The starting design is a 236-residue antibody Fv, directed at a bacterial protein with an Activator of Hsp90 ATPase homologue 1/2-like C-terminal domain.

Target: MMQADQNFTTTFSVDRTPQEAFQAITDVRGWWSQEVEGVTDQVGGEFDYHYKDVHRCRVRVTELVPGRKVAWRVLENYFDFIDDQAEWKDTEVVFEISEKEGGAEIHFTHVGLVPQYECYDVCTNAWGGYIGGSLRNLINTGTGQPNPKENGNAPEHQHAATVQRAKRSPQATDLAATGSTGV

Starting design: VH: QVQLQESGPGLVKPSETLSVTCTVSGGSVGRSRIAWGWIRQPPGKGLEWIGSIFGSGSTYYNPSLKSRVTISVDTSKNQFSLKLSSVTAADTAVYYCARLHGGYDMFDGTSYYSYVRHWGQGTLVTVSS VL: DIQMTQSPSTLSASVGDSVTITCRASQSISNLLAWYQQKPGKAPKLLIYKANILQSGVPSRFSGSGSGTEFTLTISSLQPDDFATYYCQQYYSLPLTFGQGTKLEIK

Predicted starting complex, target first:
Amino acid sequence: MMQADQNFTTTFSVDRTPQEAFQAITDVRGWWSQEVEGVTDQVGGEFDYHYKDVHRCRVRVTELVPGRKVAWRVLENYFDFIDDQAEWKDTEVVFEISEKEGGAEIHFTHVGLVPQYECYDVCTNAWGGYIGGSLRNLINTGTGQPNPKENGNAPEHQHAATVQRAKRSPQATDLAATGSTGV
Amino acid sequence: QVQLQESGPGLVKPSETLSVTCTVSGGSVGRSRIAWGWIRQPPGKGLEWIGSIFGSGSTYYNPSLKSRVTISVDTSKNQFSLKLSSVTAADTAVYYCARLHGGYDMFDGTSYYSYVRHWGQGTLVTVSS
Amino acid sequence: DIQMTQSPSTLSASVGDSVTITCRASQSISNLLAWYQQKPGKAPKLLIYKANILQSGVPSRFSGSGSGTEFTLTISSLQPDDFATYYCQQYYSLPLTFGQGTKLEIK
């Protein structure tokens, strides 16, 4: 039956080596947002992510094991669409990389992101697109689909904030964001 | 956390306008991507969604009531309100304000809402001469 | 409009029983269904969303299942606090619509 605590996780395979996957994961500007500010590739490094006035967070890189693991802690978070801003605070984002025949397997876990949180549906859909889509493409092809810089070519999505969308289908944990094109 | 309290006249004459205000605490009605709703329940009967409003001011109304309904926000008072014009006895009901579960799609920029996360206590409005 | 039909309209049961309430949609709504509990004189309270996910603080004796057009709410080992009226609600499309309610009464 419905369970209280289940961290969001997703797993995918790539046609590249564990070291290539590791390098791509640490290149956060290549798959999440072109406007990420700070240090993404050193333990103790901190970086800021934002997407318009919708989402802002500050993240610390807590662990880097070349070709094996990347881990982050969320230090601060704001979502414009929820009430409880503590839902992401002090959660952990973990990428685990293993060698598989023909390439590598990436196991993504957001420790503390659970179905009971108000943000869960939005976050799991977004991670599906960024992790299962953009990051996977960055690893396999060298090109991801991070959020673009806002002041250049952004803006088509700014006008949709008023559109109601009652019929959005729920996202399965291992689906790439099928309702999303990335960026 | 988020709390909702309805207020307004409990008695309205036929053909006049029913008005109910919802005061919000523990959250902000001005956040453009959060949706607020009105739902009513005639005595002894079921629930009917009247309409919803995002903090941005965008509204969506039940077609059965659309010609008579106005929903608005007042960010300075942290309130949102319902007006229902040309009322009859059939509009006698408990009126609930609601904070709707919603979200945002990061990829197409769509804001949306769905089920009710928080209900107000409800206020009975009786339409009687 | 998507019509939501609940059955039965009234259900009598004893403390300790298990009961099932059904909700049928006039067209597929995927799993975009919520269940509410309402006691006399009180506002409804969210129990379940996405057909089978319990809201925080809801006892595990409540469970939901179904997808498409057929959905169930099951309450195992009924407690005195569970005697109330239950409503389903679809949120697949506007207008948002509710079932007509199922009153669960003490036998």

All structures and binding effects here are predicted by computation, not measured in a laboratory. Numbering is sequential along each chain. Binder residues are labelled VH or VL; unlabelled residues are the target's.

VH makes most of the contacts. In CDR-H1, VH Arg31 and VH Arg33 face an acidic patch of Asp53, Asp80 and Asp83. CDR-H3 lays hydrophobic side chains over Tyr51, Val54, Phe81 and the helix around Ala126, while its arginines pair with Asp83 and Glu118. VL reaches Pro115, Asp121 and the target's C-terminal tail. This design is the first lead, and each mutant is built on the current lead and compared with it.

## Mutant 1

In VH p.Arg31Asp + VH p.Phe107Asn, the original arginine forms salt bridges with Asp80 and Asp83 and hydrogen bonds to that loop's backbone. The phenylalanine rests on Ala126, Gly129 and Tyr130. Per the model, the pair probably lowers affinity sharply. No reliable pose emerges. Placing a negative charge beside aspartates and a polar amide on a hydrophobic surface could each be costly.

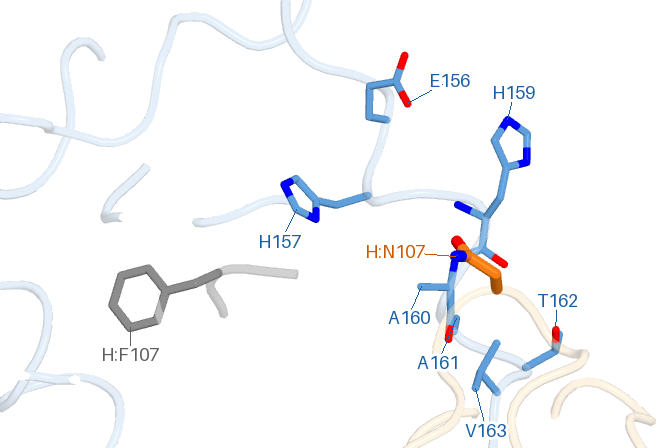
VH p.Phe107Asn overlaid on the earlier pose near His157, His159 and Val163, with the old side chain gray, the new one orange and target residues blue. In every panel, a dashed line is a polar contact in that particular model; only those that persist from model to model count as bonds in the text.

## Mutant 2

VH p.Gly109Ser + VL p.Ser93Asn changes a CDR-H3 glycine with no lasting contact and a serine that grazes Ala166 and Lys167. The variant is predicted to bind far worse. The model cannot place it confidently, and the contacts do not explain why. The loop may need glycine's backbone freedom.

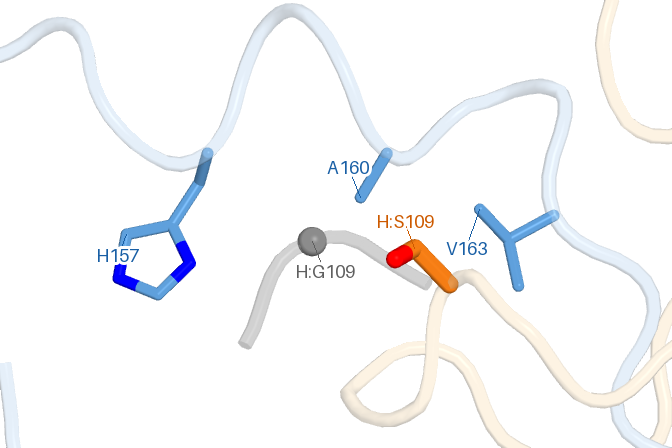
VH p.Gly109Ser overlaid on the earlier pose near His157, Ala160 and Val163.

## Mutant 3

VH p.Ile34Leu + VH p.Met106Phe replaces an isoleucine touching Phe81 and a methionine lying against Tyr51 and Val54, with a backbone hydrogen bond to Tyr51. Judged against the current lead, it confers greatly improved predicted binding, and both mutations are carried forward.

The pose shifts, and VH Leu34 now reaches Ile82 as well as Phe81. VH Phe106 nestles among Tyr51, Val54, His55, Phe81, Val122, Ala126 and Val183, exchanging the Tyr51 backbone bond for one to Val183. A flat ring probably fills this hydrophobic pocket better than methionine, although the leucine may share the credit.

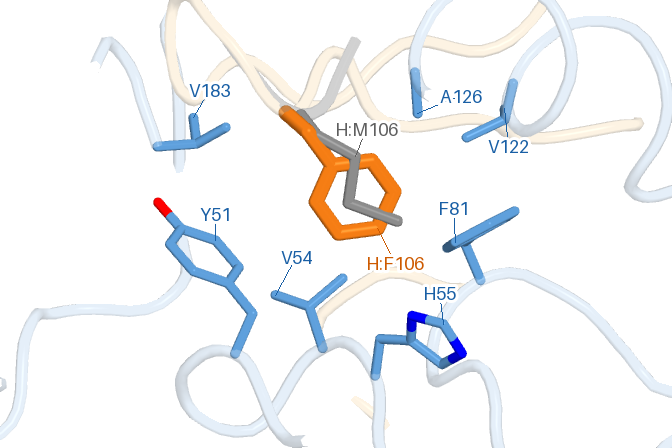
VH p.Met106Phe with Tyr51, Val54, His55, Phe81 and Val122.

## Mutant 4

VH p.Asp108Tyr + VL p.Tyr91Trp alters an aspartate that now pairs with Lys167 and a tyrosine brushing Val163 and Gln164. Predicted affinity shows a steep decline from the current lead. VH Tyr108 only skims Leu175, VL Trp91 finds no steady partner, and VH Phe107 leaves Ala126 as the pose moves. The added bulk apparently fails to repay the lost salt bridge.

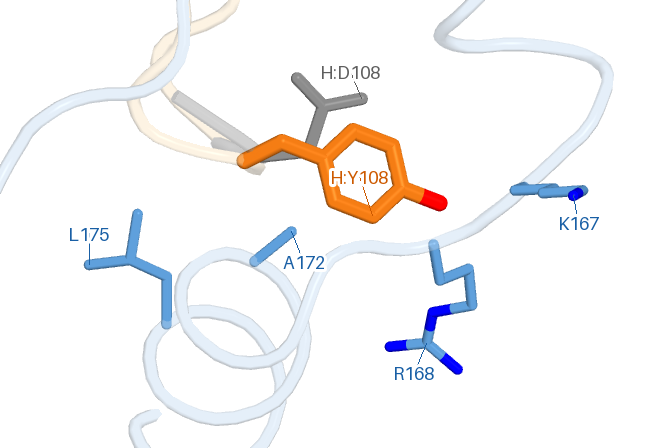
VH p.Asp108Tyr with Lys167, Arg168 and Leu175.

## Mutant 5

In VH p.Arg31Met + VL p.Lys50Arg, the original arginine engages Tyr78, Asp80 and the neighbouring backbone, and the lysine pairs with Asp121. Computationally, this binder compares very unfavourably with the current lead. Its placement is uncertain. The VL mutation preserves charge, so suspicion falls on methionine, which lacks arginine's charge and hydrogen-bond donors.

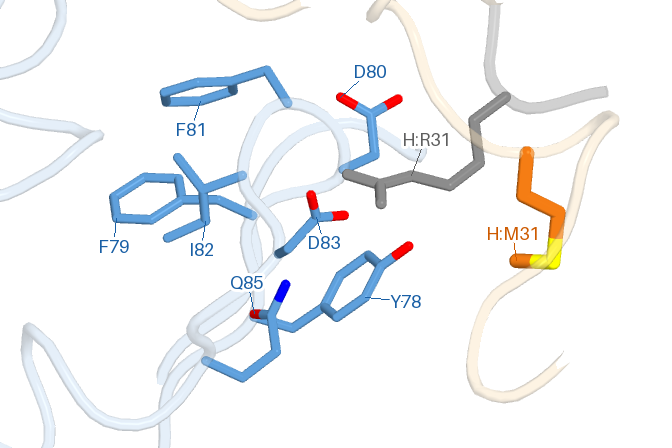
VH p.Arg31Met with Tyr78, Phe79, Asp80, Ile82 and Asp83.

## Mutant 6

VH p.Tyr104Trp + VL p.Leu32Phe enlarges a tyrosine seated on Tyr51, Val54 and Phe81, and a leucine against Gln164 and Arg165. Per the model, affinity probably drops substantially. In the altered pose, VH Trp104 has no stable contact and VL Phe32 meets Arg168. Tryptophan may be too large for the tyrosine's site.

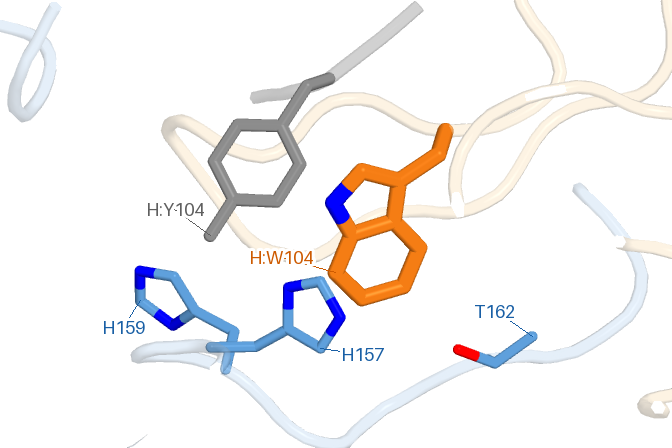
VH p.Tyr104Trp near His157, His159 and Thr162, with the old binder overlaid on the new pose.

## Mutant 7

VH p.Ser111Ile + VL p.Tyr91Ile changes residues that lightly touch the tail, the serine between His157 and Thr162 and the tyrosine at Val163 and Gln164. The variant probably binds much worse in the model. No dependable pose is found. Such faint contacts hardly account for this, though branched side chains might disturb the loops.

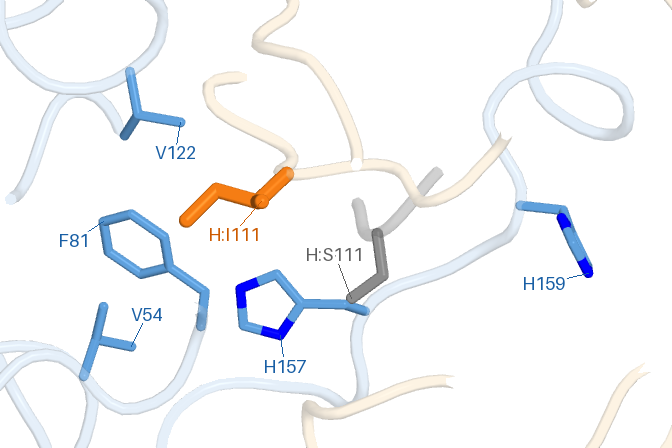
VH p.Ser111Ile with Val54, Phe81, His157 and His159.

## Mutant 8

VH p.Tyr104Leu + VH p.Phe107Leu replaces one ring on Tyr51, Val54 and Phe81 and another on Ala126, Gly129, Tyr130, Pro170 and Val183. Against the current lead, it confers greatly diminished predicted binding. VH Leu104 touches Val54 and Val122, VH Leu107 leaves the helix for Asp174, and the repositioned binder loses the VH Arg31 salt bridge to Asp80. Hydrophobicity alone seems insufficient; ring shape probably matters at one or both positions.

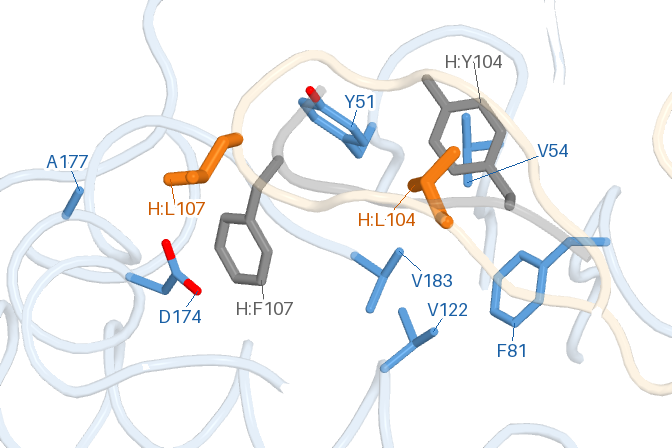
VH p.Tyr104Leu + VH p.Phe107Leu with Tyr51, Val54, Phe81, Val122 and Asp174.

## Mutant 9

In VH p.Thr110Lys + VL p.Tyr49Leu, the threonine sits against His159 and the framework tyrosine hydrogen-bonds to the Pro115 backbone. Modelled affinity falls well below that of the current lead. Neither replacement holds a contact, and the binder moves. Leucine has no hydroxyl to offer Pro115, and lysine may fit poorly beside the tail's histidines.

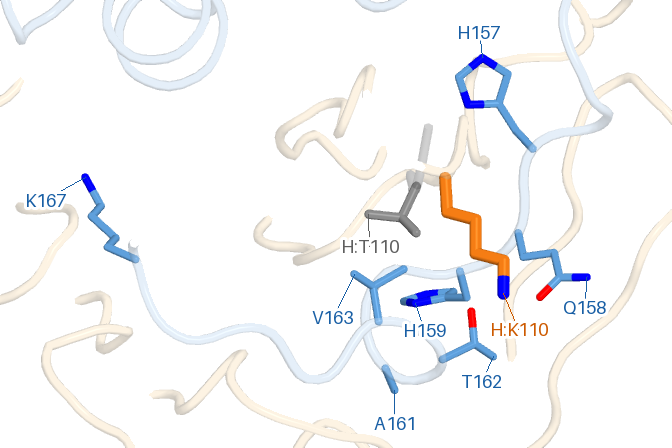
VH p.Thr110Lys with His157, His159 and Thr162.

## Mutant 10

VH p.Phe106Tyr + VL p.Ser30Asp adds a hydroxyl to the ring in the Tyr51 pocket and replaces a serine grazing Ala166. Computationally, the binder compares unfavourably with the current lead. VH Tyr106 hydrogen-bonds to the target's Tyr49 and His55 but gives up Val54, Phe81 and Val122, while VL Asp30 makes no steady contact. Satisfying the hydroxyl may pull the ring from its hydrophobic seat.

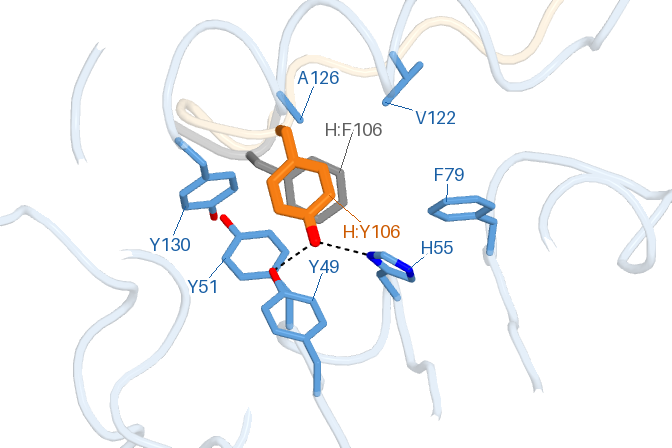
VH p.Phe106Tyr with the target's Tyr49, Tyr51, His55 and Tyr130.

## Mutant 11

VH p.Phe106Leu + VL p.Leu94Phe exchanges the same pocket ring and a leucine resting on Val163. Per the model, this probably lowers affinity. VH Leu106 keeps only Ala126, VL Phe94 loses Val163, and VH Phe107 slips from Ala126 and Gly129 as the pose changes. Leucine is likely too small to span the pocket.

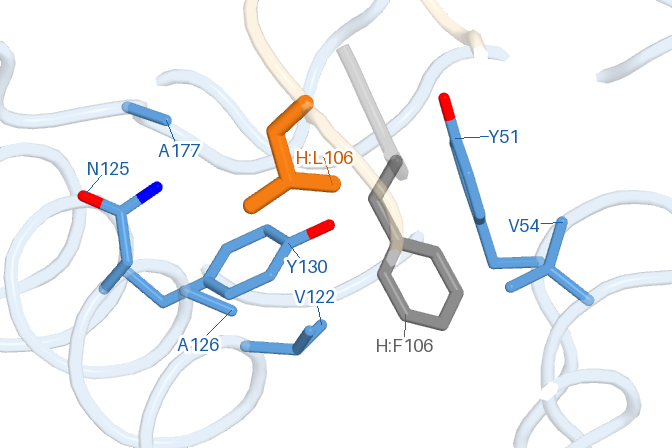
VH p.Phe106Leu with Tyr51, Val54, Val122 and Ala126.

## Mutant 12

VH p.Ser32Asn + VH p.Arg99Ile alters a serine at the edge of Asp80 and an arginine bridging Asp83 and Glu118. The variant is expected to bind far worse. It yields no trustworthy pose. Isoleucine would leave those acidic side chains without their shared positive partner, a plausible cause.

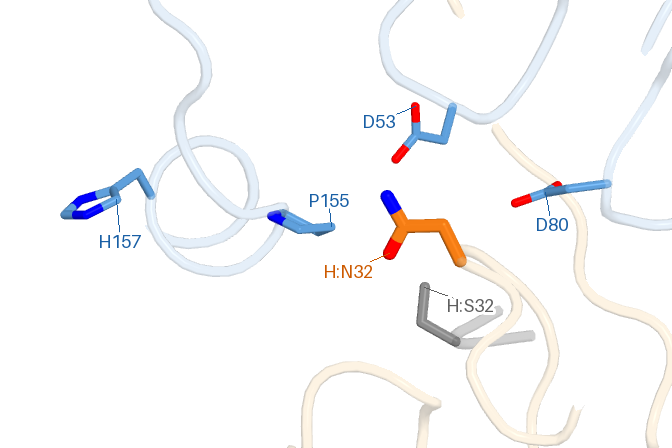
VH p.Ser32Asn with Asp53, Asp80 and His157.

## Mutant 13

In VL p.Leu32Phe + VL p.Tyr92Arg, the leucine contacts Gln164 and Arg165, and the tyrosine skims Val163 and Gln164. Judged against the current lead, the pair confers essentially no change in predicted binding and is not kept. VL Phe32 retains Gln164, and VL Arg92 grazes Ala161 and Val163. This edge appears tolerant, which points to VH Trp104 as the likelier problem in mutant 6.

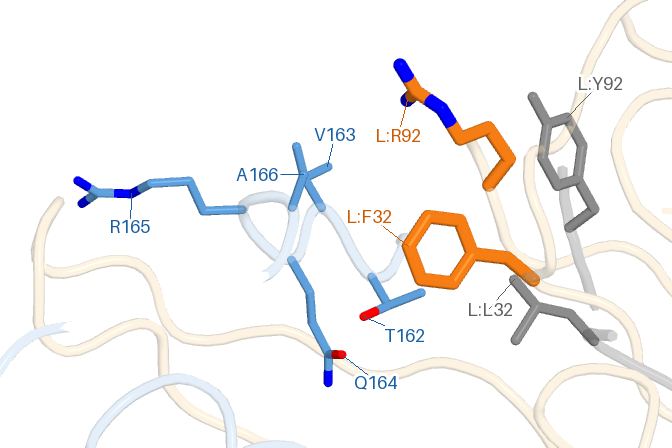
VL p.Leu32Phe + VL p.Tyr92Arg with Val163, Gln164 and Arg165.

## Mutant 14

VH p.Phe54Ile + VL p.Ser30Ile changes a CDR-H2 ring just reaching Ala161 and the serine near Ala166. Predicted affinity declines from the current lead. VH Ile54 brushes Gln158, and VL Ile30 has no steady partner. Elsewhere, VH Phe107 loses Val183 and VH Tyr113 its backbone bond to Thr162, but the contacts offer no clear cause.

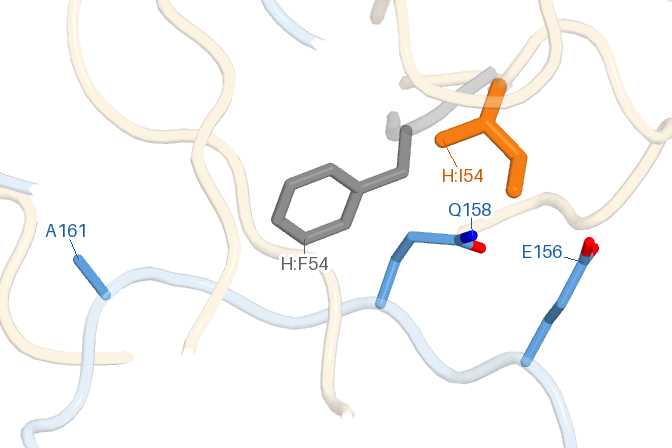
VH p.Phe54Ile with Glu156, Gln158 and Ala161.

## Mutant 15

VH p.Arg31His + VH p.Arg99Asn replaces the arginine on the Asp80 loop and the one between Asp83 and Glu118. Computationally, this binder fares far worse than the current lead. The model settles on no convincing pose. Both replacements are polar but shorter and largely uncharged, suggesting that this patch needs reach and positive charge.

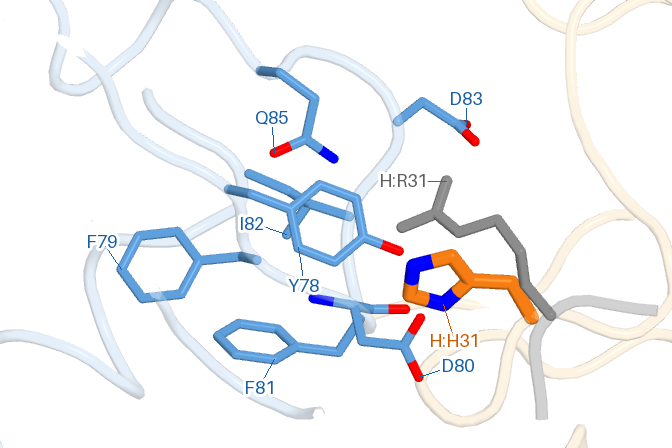
VH p.Arg31His overlaid on the earlier pose with Tyr78, Asp80, Ile82 and Asp83.

## Mutant 16

In VH p.Arg33Tyr + VH p.Tyr113Phe, the arginine forms salt bridges with Asp53 and Asp80 and lies against Val54 and Phe81. The tyrosine's backbone hydrogen-bonds to Thr162 and Gln164. Per the model, the pair probably boosts affinity, and it becomes the current lead.

VH Tyr33 hydrogen-bonds to Asp53 and contacts Val54, Asp80, Phe81 and His157, and its backbone and that of VH Ser32 both bond to Asp80. VH Phe113 trades its backbone bonds for contact with Ala161. Tyrosine may suit the boundary between acidic and hydrophobic surfaces, though neither mutation is tested alone.

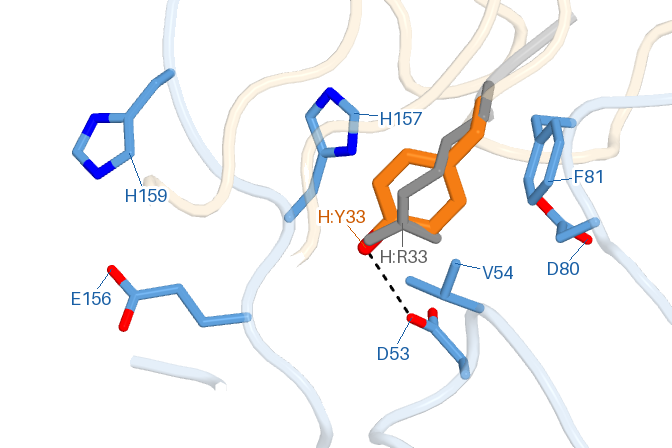
VH p.Arg33Tyr with Asp53, Val54, Asp80, Phe81 and His157.

## Mutant 17

VH p.Arg99His + VH p.Ser111Tyr changes the arginine paired with Asp83 and Glu118 and the serine skirting the tail from His157 to Thr162. The variant is predicted to bind much worse. VH His99 hardly reaches Asp83, VH Tyr111 leans on His159, and the shifted pose costs VH Arg31 its bonds to the Phe79 and Asp80 backbone. Like isoleucine and asparagine, histidine seems unable to stand in for this arginine.

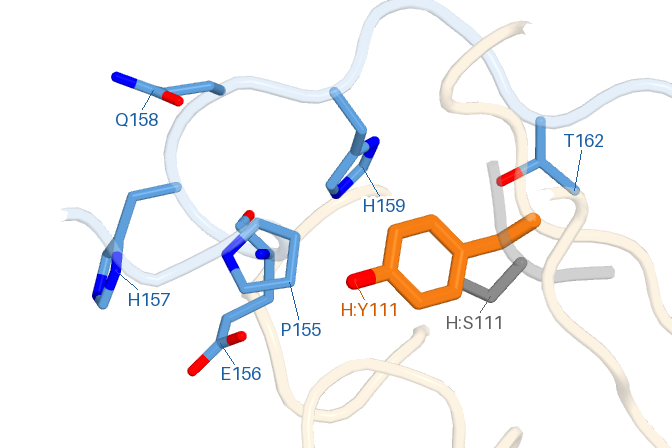
VH p.Arg99His + VH p.Ser111Tyr is represented by a close-up of VH p.Ser111Tyr with His157, His159 and Thr162.

## What the predictions favour

The best design overall is mutant 16, which carries VH p.Arg33Tyr + VH p.Ile34Leu + VH p.Met106Phe + VH p.Tyr113Phe. It is predicted to bind far better than the start, with a confidently modelled interface.

Final design: VH: QVQLQESGPGLVKPSETLSVTCTVSGGSVGRSYLAWGWIRQPPGKGLEWIGSIFGSGSTYYNPSLKSRVTISVDTSKNQFSLKLSSVTAADTAVYYCARLHGGYDFFDGTSYFSYVRHWGQGTLVTVSS VL: DIQMTQSPSTLSASVGDSVTITCRASQSISNLLAWYQQKPGKAPKLLIYKANILQSGVPSRFSGSGSGTEFTLTISSLQPDDFATYYCQQYYSLPLTFGQGTKLEIK

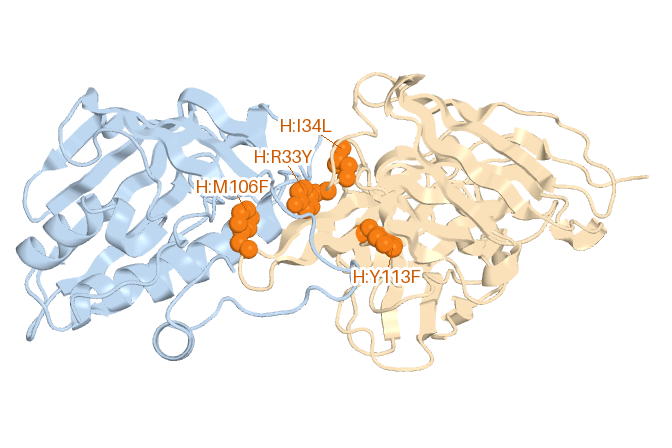
The final complex, with the target pale blue, the binder pale orange and side chains that differ from the start as orange spheres.

Because mutations come in pairs, preferences at single positions remain inferences. The predictions favour an aromatic centre on CDR-H3: VH Phe106 in the pocket of Tyr51, Val54, His55, Phe81 and Val122, VH Tyr104 beside it, and VH Phe107 on the helix at Ala126, Gly129 and Tyr130. VH Leu34 extends the hydrophobic contact to Ile82.

Around that centre, they favour arginine at VH 31 for the Asp80 loop and at VH 99 for Asp83 and Glu118. VH Arg117, VL Lys50 and VH Asp108 supply further salt bridges, to Glu118, Asp121 and Lys167 respectively. At VH 33, where the acidic patch meets Val54 and Phe81, tyrosine appears to serve well without a charge.

The predictions argue against removing arginine from VH 31 or VH 99, replacing the central rings with leucine, or enlarging them at VH 104 or VH 106. VL 32 and VL 92 look tolerant, but faint contact is no guarantee of freedom: every mutant with a larger side chain at VH Gly109, VH Thr110 or VH Ser111 is predicted to bind far worse.